Supplementary note: serial mutation of a nanobody against an Sm-like protein

The most distinctive feature of this site is a glutamate at the heart of an acidic run on the target, flanked by arginines on neighboring strands. A binder here must satisfy negative and positive charge within a few side chains of each other. The target is a putative snRNP Sm-like protein from Desulfurococcaceae, and the sequence shown may be only one domain of it. Sm-like proteins typically assemble into rings that bind RNA. The binder is a nanobody of 114 residues. The structures described here were modelled and the outcomes come from predicted interface scores; no affinity was measured.

Target sequence: MSSTTPETAHKVLAESLGQIVLVRLRGGKSLRGRLKSYDMHLNIVLDDAEEELEDGTRRRLGTVLIRGENVVMLSPIQ

Starting nanobody: DVQLQESGGGLVQAGGSLRLSCAASGSISNSWSAGWWRQAPGKEREFVARIDAWGDKYLADSVKGRFTISIDSAENTLALQMNRLKPEDTAVYYCFARSVRDYWGQGTQVTVSS

Folding the sequences together gives this model.
Amino acid sequence: MSSTTPETAHKVLAESLGQIVLVRLRGGKSLRGRLKSYDMHLNIVLDDAEEELEDGTRRRLGTVLIRGENVVMLSPIQ
Amino acid sequence: DVQLQESGGGLVQAGGSLRLSCAASGSISNSWSAGWWRQAPGKEREFVARIDAWGDKYLADSVKGRFTISIDSAENTLALQMNRLKPEDTAVYYCFARSVRDYWGQGTQVTVSS
């Protein structure tokens, strides 16, 4: 019987709500955006999202939903 | 406020080498991205090299194989090793760091004579 204590990942996400986060996706893409919401499957919604391309230019994405299965890493930026 | 200061620029003959350094007043290892851009007279500023938050390095096609970028976290500096320099590499080189905001250095001149 596994404990359903709040997972460390959920705590980090809850503390990051409204904050700018950096997200690495499968395939090597890097996104930044304001964490608007997340769910129990770690799907996340970012506002004002931007992708940093290989040449350092930014591509504006606006509001995006990212499926949790594609998230490799998420880091708050303070 | 992060301050970026470049050093190491100068005059060098074609085929030569230079090492640029960029000292930061804030932690550069906490940056989302840090790197170098350059601007030649009469041209737009162009990308040279960067390191992202995950440690992956990206270089412009025109400098691949000749330039190497690195971060020294202990010294809080970003470096660009430039080898086999060409006259086309002549430009002002700007250190760049990105986090919540974008920060630019004031630039250092690199001149490659033939």

Residues are numbered sequentially along each chain as shown, so the nanobody positions do not follow an antibody numbering scheme.

The glutamate is the target's Glu52. In the starting model, the binder's Arg50 and Arg98 both formed salt bridges with it, the binder's Ser33 hydrogen-bonded to it, and the binder's Trp32 lay against it and the target's Leu22, Leu31 and Arg32. Around this center, the binder's Asp52 and Asp56 paired with the target's Arg24, and its Asp102 paired with the target's Arg58. The binder's Trp54 covered Leu22, Val23, Arg24 and Met73 of the target, while its Val100 touched the target's Ile77. Each design below carried one or two mutations on the running best, which was replaced only when a design was predicted to be better.

1. Design 1 carried Asp102→Asn, in CDR3. Here is the call for Asp102→Asn: predicted binding is sharply down. In the starting nanobody, Asp102 formed a salt bridge with the target's Arg58. For the mutant, the model gave no placement that could be trusted, so its new contacts are unknown. Asparagine is close to aspartate in size but carries no charge, and the loss of that charge opposite an arginine is the likely reason.

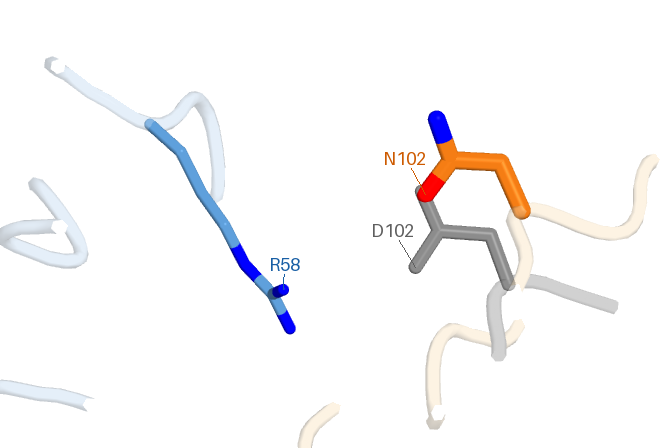
Close-up of Asp102→Asn, with the old side chain in gray, the new one in orange and the target's Arg58 in blue. Dashes in these pictures mark polar contacts in a single prediction; the text counts only contacts that most of the models share.

2. Design 2 combined Ser33→Thr in CDR1 with Val100→Leu in CDR3. The complex formed by the target and this double mutant is likely looser than with the running best, by a plain margin. Ser33 had hydrogen-bonded to the target's Glu52; Val100 had touched Ile77 and made a backbone hydrogen bond to Arg32. Neither replacement could be placed reliably. Threonine keeps serine's hydroxyl but adds bulk, which may have been unwelcome, though the pair does not show which mutation did the harm.

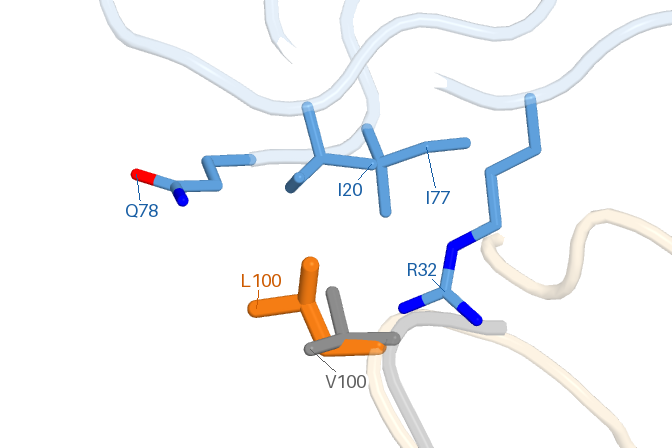
Close-up of Val100→Leu, with the target's Ile20, Arg32, Ile77 and Gln78.

3. Design 3 combined Ser99→Thr with Val100→Leu, neighbors in CDR3. One would expect this variant, compared with the running best, to bind the target more tightly. Thr99 kept the backbone hydrogen bond that Ser99 had made to the target's Arg32. Leu100 kept its own backbone bond to Arg32 and touched Ile20 as well as Ile77. The larger greasy side chain probably suits these two isoleucines, but the mutations were not separated. Both were carried forward in the new running best.

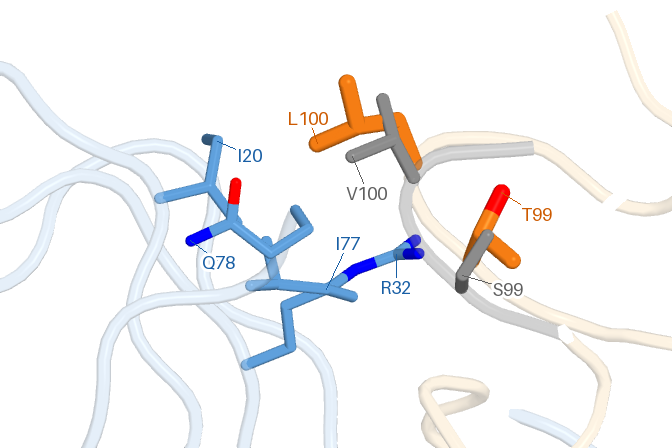
Close-up of Ser99→Thr and Val100→Leu, with the target's Ile20, Arg32, Ile77 and Gln78.

4. Design 4 carried Trp54→Met, in CDR2. Here is the call for Trp54→Met: binding is predicted to be down, plainly though not drastically. Trp54 had spread over the target's Leu22, Val23, Arg24, Ser30 and Met73. Met54 kept only Arg24 and Met73, while the binder's Trp32 picked up a contact with Ile77. Methionine is greasy but narrower than tryptophan, so it probably left part of this surface uncovered.

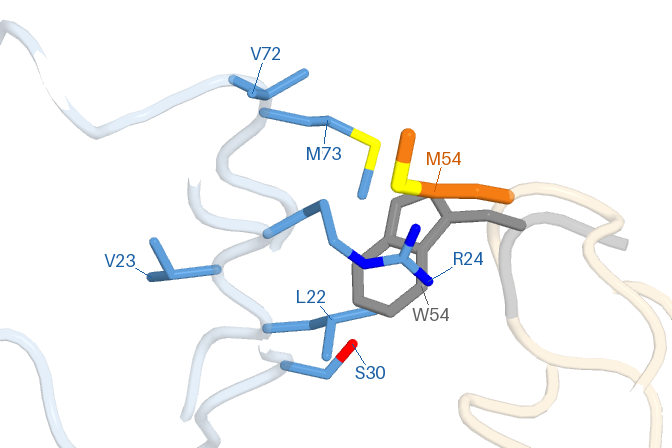
Close-up of Trp54→Met, with the target's Leu22, Val23, Arg24, Ser30, Val72 and Met73.

5. Design 5 combined Ser33→Asp in CDR1 with Arg50→Tyr in CDR2. The complex formed by the target and this double mutant is likely much looser than with the running best. Ser33 had hydrogen-bonded to the target's Glu52. Arg50 had formed a salt bridge with Glu52, and its side chain had bonded to the backbone of Leu53 and Glu54. No dependable pose emerged for the mutant. Together the changes added a negative charge and removed a positive one beside an acidic patch, a likely cause that cannot be divided between them.

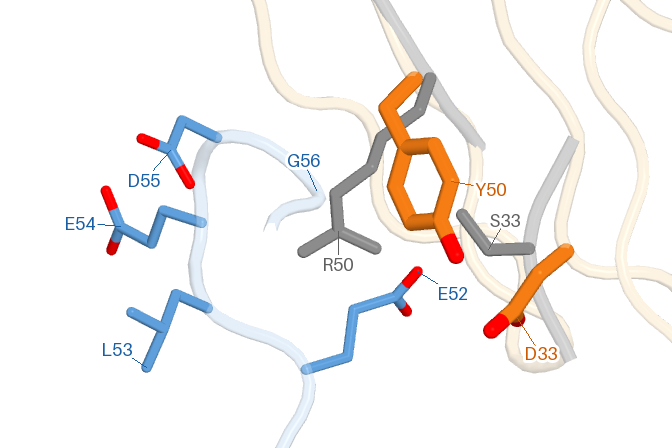
Close-up of Ser33→Asp and Arg50→Tyr laid onto the earlier design's pose, with the target's Glu52, Leu53, Glu54, Asp55 and Gly56.

6. Design 6 combined Ser33→Met in CDR1 with Asp52→Glu in CDR2. One would expect this variant, compared with the running best, to bind the target far more weakly. Ser33 had supplied a hydrogen bond to the target's Glu52, and the binder's Asp52 a salt bridge to Arg24. The new side chains had no trustworthy positions. Methionine cannot replace serine's hydrogen bond, which may have contributed; glutamate keeps the charge at position 52, so the contacts do not show whether that mutation hurt.

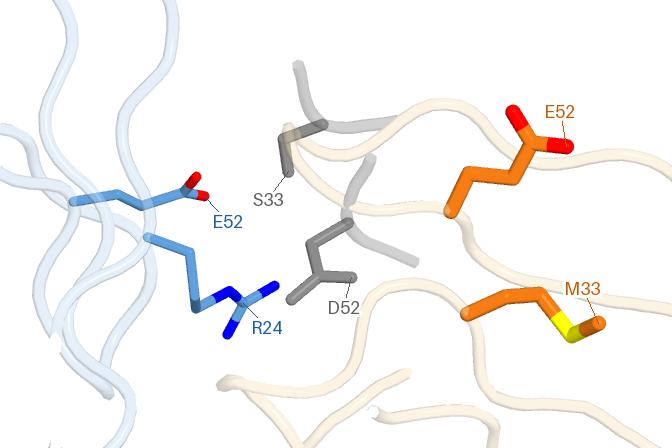
Close-up of Ser33→Met and Asp52→Glu, with the target's Arg24 and Glu52.

7. Design 7 combined Trp32→His in CDR1 with Arg98→Glu in CDR3. Here is the call for this pair: binding is predicted to be plainly down. Trp32 had covered the target's Leu22, Arg32 and Glu50 to Glu52 and hydrogen-bonded to Ser30; His32 held no steady contact. Glu98 exchanged the salt bridge with Glu52 for new ones with Arg32 and Arg58, but sat near Glu52, a like charge. The binder's Ser33 also lost its bond to Glu52. The smaller ring at position 32 probably covered too little, though the effects remain mixed.

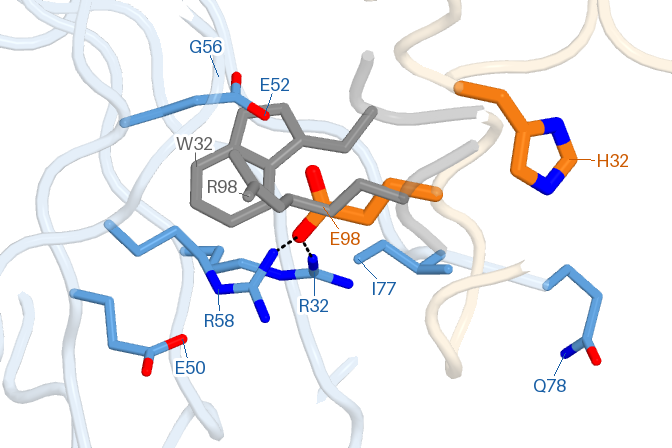
Close-up of Trp32→His and Arg98→Glu, with the target's Arg32, Glu50, Glu52, Gly56, Arg58, Ile77 and Gln78.

8. Design 8 carried Asp52→Leu, in CDR2. The complex formed by the target and the binder bearing Asp52→Leu is likely much looser than with the running best. Asp52 had paired with the target's Arg24 through a salt bridge. The model could not settle where Leu52 would sit. Leucine is neither charged nor polar, so it probably makes a poor neighbor for an arginine.

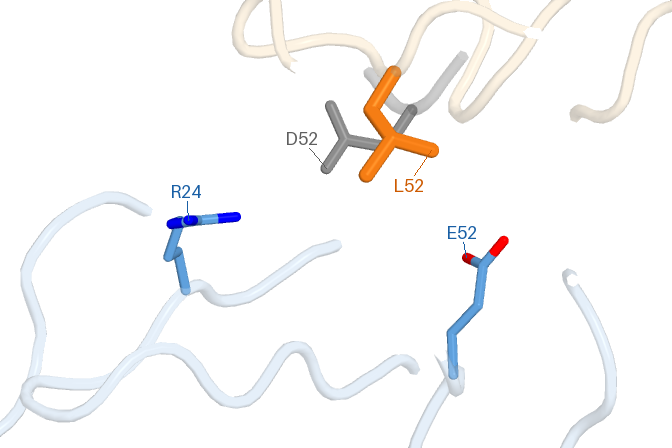
Close-up of Asp52→Leu, with the target's Arg24 and Glu52.

9. Design 9 carried Asp56→Glu, also in CDR2. One would expect the Asp56→Glu variant, compared with the running best, to bind the target about as tightly. Asp56 had formed a salt bridge with the target's Arg24, whereas Glu56 only grazed that arginine. The negative charge was retained on a longer side chain, which may be why the weaker contact cost so little. With no predicted gain, the running best kept Asp56.

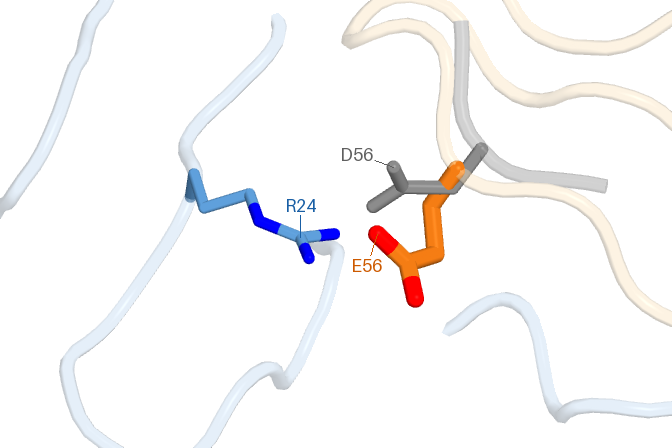
Close-up of Asp56→Glu, with the target's Arg24.

10. Design 10 carried Ser33→Arg, in CDR1. Here is the call for Ser33→Arg: predicted binding is sharply down. The serine had hydrogen-bonded to the target's Glu52, and the arginine could not be placed with confidence. Opposite charge alone might have favored arginine beside a glutamate. The likelier problem is size, since a long side chain replaced a very small one.

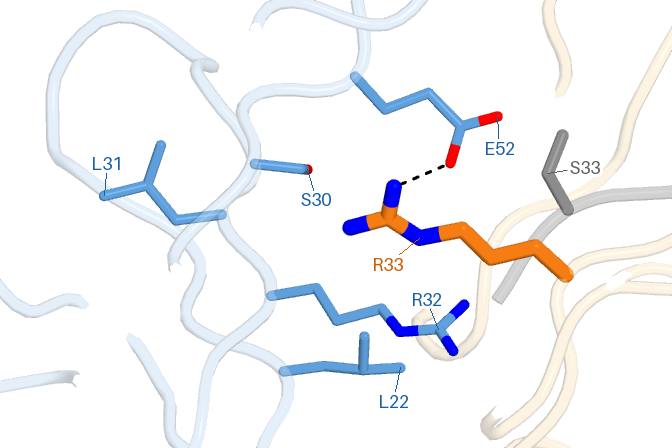
Close-up of Ser33→Arg, with the target's Leu22, Ser30, Leu31, Arg32 and Glu52.

11. Design 11 combined Thr99→Phe with Leu100→Ala, in CDR3. The complex formed by the target and this double mutant is likely looser than with the running best, by a plain margin. Thr99 had made a backbone hydrogen bond to the target's Arg32, but Phe99 made only slight contact there. Ala100 kept its backbone bond to Arg32 yet lost Ile20 and Ile77. The binder's Trp32 moved off Glu52 and onto Ile77. Alanine is probably too small to cover the isoleucines, though Phe99 may share the blame.

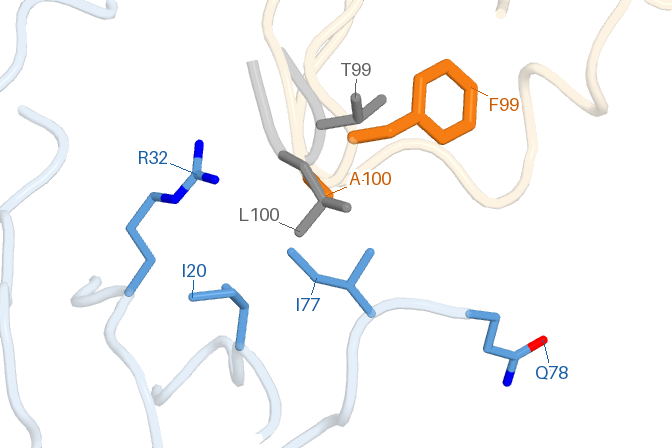
Close-up of Thr99→Phe and Leu100→Ala, with the target's Ile20, Arg32, Ile77 and Gln78.

12. Design 12 carried Asp52→Trp, in CDR2. One would expect the Asp52→Trp variant, compared with the running best, to bind the target far more weakly. The salt bridge between Asp52 and the target's Arg24 was again the contact at stake, and the tryptophan had no reliable modelled position. Like leucine, tryptophan carries no charge to offer Arg24, and its bulk may have added to the problem.

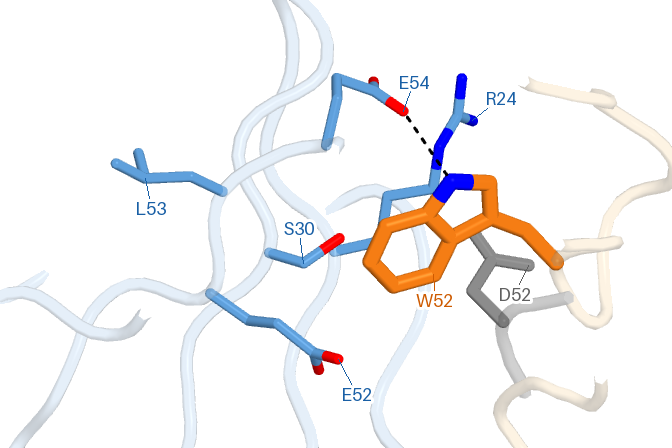
Close-up of Asp52→Trp, with the target's Arg24, Ser30, Glu52, Leu53 and Glu54.

13. Design 13 combined Asp52→Glu with Tyr58→Lys, both in CDR2. Here is the call for this pair: predicted binding is sharply down. Asp52 had paired with the target's Arg24, and Tyr58 had rested against Glu54. Neither new side chain was modelled confidently. Both mutations look tolerable by charge, as glutamate stays negative and lysine is opposite in sign to Glu54. The contacts therefore leave the result unexplained.

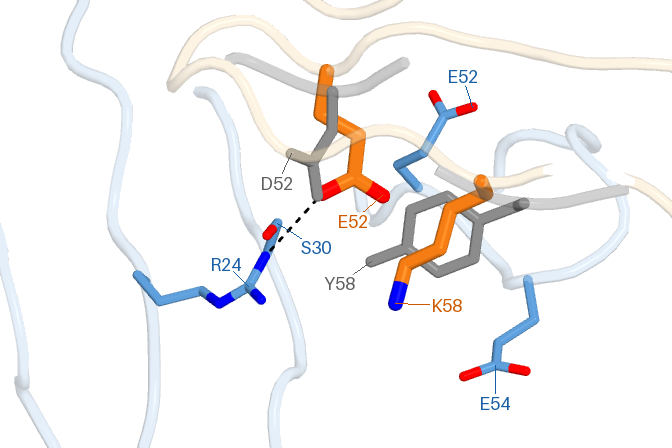
Close-up of Asp52→Glu and Tyr58→Lys, with the target's Arg24, Ser30, Glu52 and Glu54.

14. Design 14 combined Trp54→Asn with Tyr58→Asn, both in CDR2. The complex formed by the target and this double mutant is likely much looser than with the running best. Trp54 had covered the target's Leu22, Val23, Arg24, Ser30 and Met73, and Tyr58 had touched Glu54. No secure pose was available for the mutant. A small polar side chain probably cannot replace tryptophan over this largely greasy patch, but this pair alone does not isolate that loss.

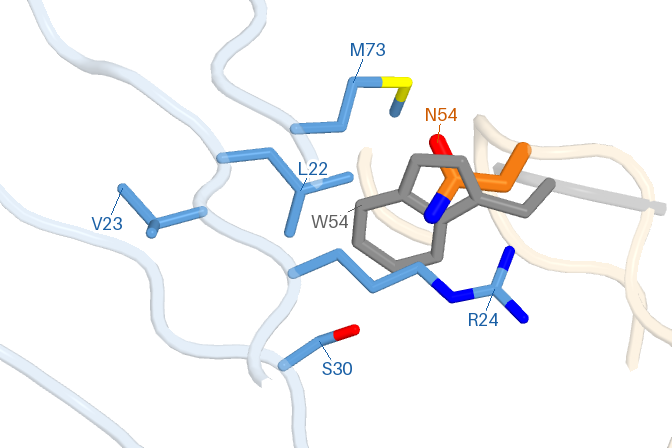
Close-up of Trp54→Asn, with the target's Leu22, Val23, Arg24, Ser30 and Met73.

15. Design 15 combined Asp52→Asn in CDR2 with Arg98→Tyr in CDR3. One would expect this variant, compared with the running best, to bind the target far more tightly. Asn52 gave up the salt bridge with the target's Arg24 and only brushed Arg24 and Ser30. Arg98 had paired with Glu52 while lying close to Arg58, a like charge; Tyr98 kept the contact with Arg58 alone. The binder's Trp32 gained Ser30 and Arg58, while its Arg50 lost contacts with Glu54 and Gly56. Relief of the repulsion at Arg58 may have helped, but the two mutations were not separated. Both were carried forward.

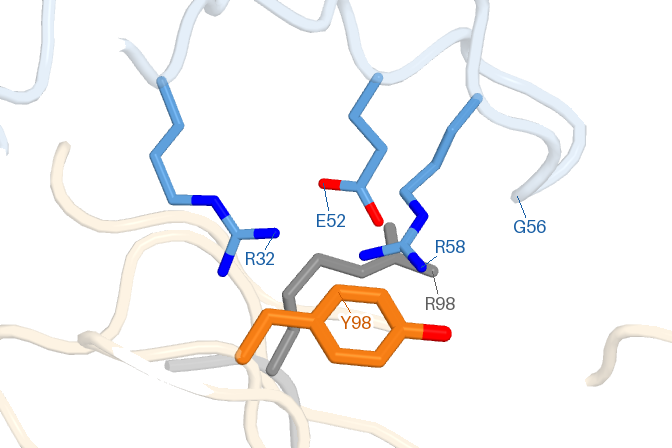
Close-up of Arg98→Tyr, with the target's Arg32, Glu52, Gly56 and Arg58.

16. Design 16 combined Asp56→Ser in CDR2 with Asp102→Glu in CDR3. Here is the call for this pair: predicted binding is sharply down. Asp56 had paired with the target's Arg24, and Asp102 with both Arg32 and Arg58. The mutant's contacts could not be modelled with confidence. Serine removed one charge, while glutamate kept the other on a longer side chain. Either change could have contributed.

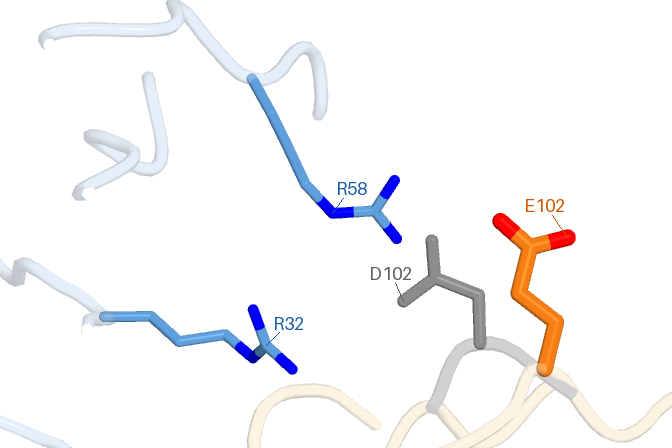
Close-up of Asp102→Glu, with the target's Arg32 and Arg58.

17. Design 17 combined Asp56→Gly in CDR2 with Asp102→Pro in CDR3. The complex formed by the target and this double mutant is likely much looser than with the running best. The same salt bridges were at stake, from Asp56 to the target's Arg24 and from Asp102 to Arg32 and Arg58. Again no pose was firm enough to read. Neither glycine nor proline carries a charge, so the loss of both acidic partners is the probable reason.

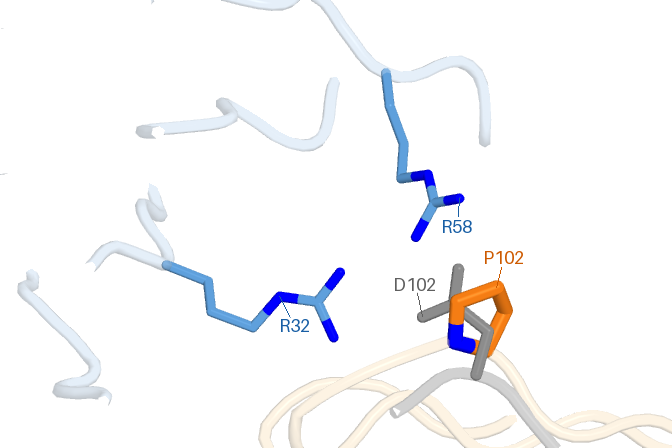
Close-up of Asp102→Pro laid onto the earlier design's pose, with the target's Arg32 and Arg58.

18. Design 18 carried Trp32→Arg, in CDR1. One would expect the Trp32→Arg variant, compared with the running best, to bind the target far more weakly. Trp32 had reached the target's Leu22, Ser30, Leu31, Arg32, Glu50 to Glu52 and Arg58, with a hydrogen bond to Ser30. Arg32 of the binder had no dependable placement. Although acids lie nearby, arginine lacks tryptophan's broad aromatic surface, and the target's own arginines would probably repel it.

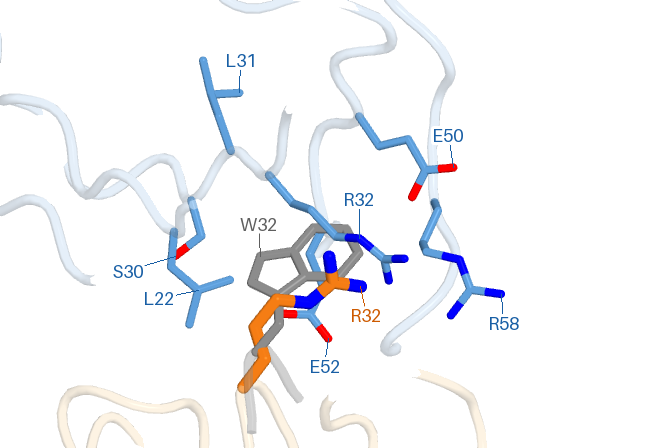
Close-up of Trp32→Arg, with the target's Leu22, Ser30, Leu31, Arg32, Glu50, Glu52 and Arg58.

19. Design 19 carried Tyr58→Asn, in CDR2. Here is the call for Tyr58→Asn: binding is predicted to be up, by a plain margin. Asn58 still touched the target's Glu54, as Tyr58 had. Elsewhere, the binder's Trp32 lost Arg58 and its Arg50 lost a hydrogen bond to the backbone of Leu53. These contacts do not explain the gain. The mutation was carried forward. It also suggests that Trp54→Asn caused most of the harm in design 14, although that pair was made on an earlier running best.

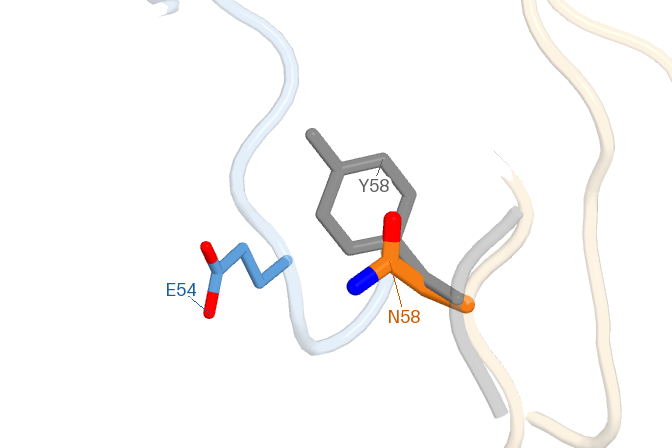
Close-up of Tyr58→Asn, with the target's Glu54.

The overall best was design 19, predicted to be far better than the starting nanobody and modelled with a confident interface. It differs from the start by Asp52→Asn, Tyr58→Asn, Arg98→Tyr, Ser99→Thr and Val100→Leu.

Final nanobody: DVQLQESGGGLVQAGGSLRLSCAASGSISNSWSAGWWRQAPGKEREFVARINAWGDKNLADSVKGRFTISIDSAENTLALQMNRLKPEDTAVYYCFAYTLRDYWGQGTQVTVSS

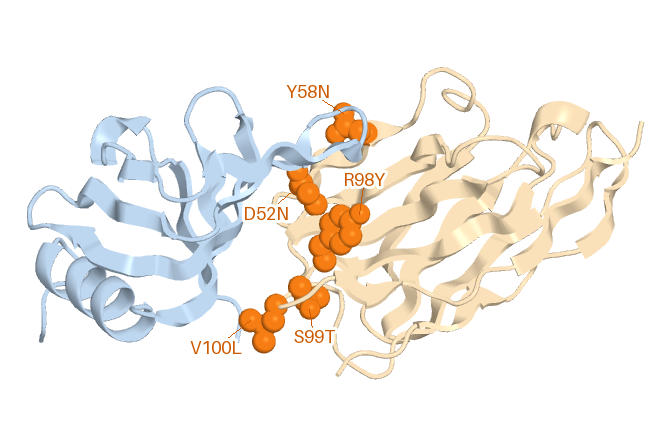
The whole final complex, with the target in pale blue, the binder in pale orange and the side chains that differ from the start as orange spheres.

The predictions favor a binder that meets this target's acidic run and its arginines separately. Beside Glu52, they favor a small hydroxyl side chain at binder position 33: arginine alone was sharply worse, and threonine, aspartate and methionine each appeared in a losing pair. Arg50 supplies the positive partner for Glu52, though its only replacement, tyrosine, came together with Ser33→Asp.

Two tryptophans carry much of the remaining surface. Position 32 needs a broad aromatic side chain, as arginine was sharply worse and histidine belonged to a losing pair. Position 54 also favors tryptophan, since methionine lost contacts and predicted strength.

Toward the target's arginines, Asp102 is the clearest requirement. Asparagine failed there alone, and glutamate and proline failed in pairs. At position 56 a negative charge seems useful, with glutamate about equal to aspartate. Position 52 is subtler: leucine and tryptophan were sharply worse, glutamate fell in two losing pairs, yet asparagine belonged to a strongly improved one. A short polar side chain is the safest reading.

Near Arg58, tyrosine at position 98 is favored, with its credit shared with Asn52. At position 100, leucine suits Ile20 and Ile77 better than alanine appears to, while threonine at 99 preserves the backbone bond to Arg32; both lessons rest on paired mutations. Asparagine at 58 is favored for reasons the contacts do not reveal. What to avoid is bulk at position 33, greasy side chains at 52, and loss of the acid at 102 or of the broad rings at 32 and 54.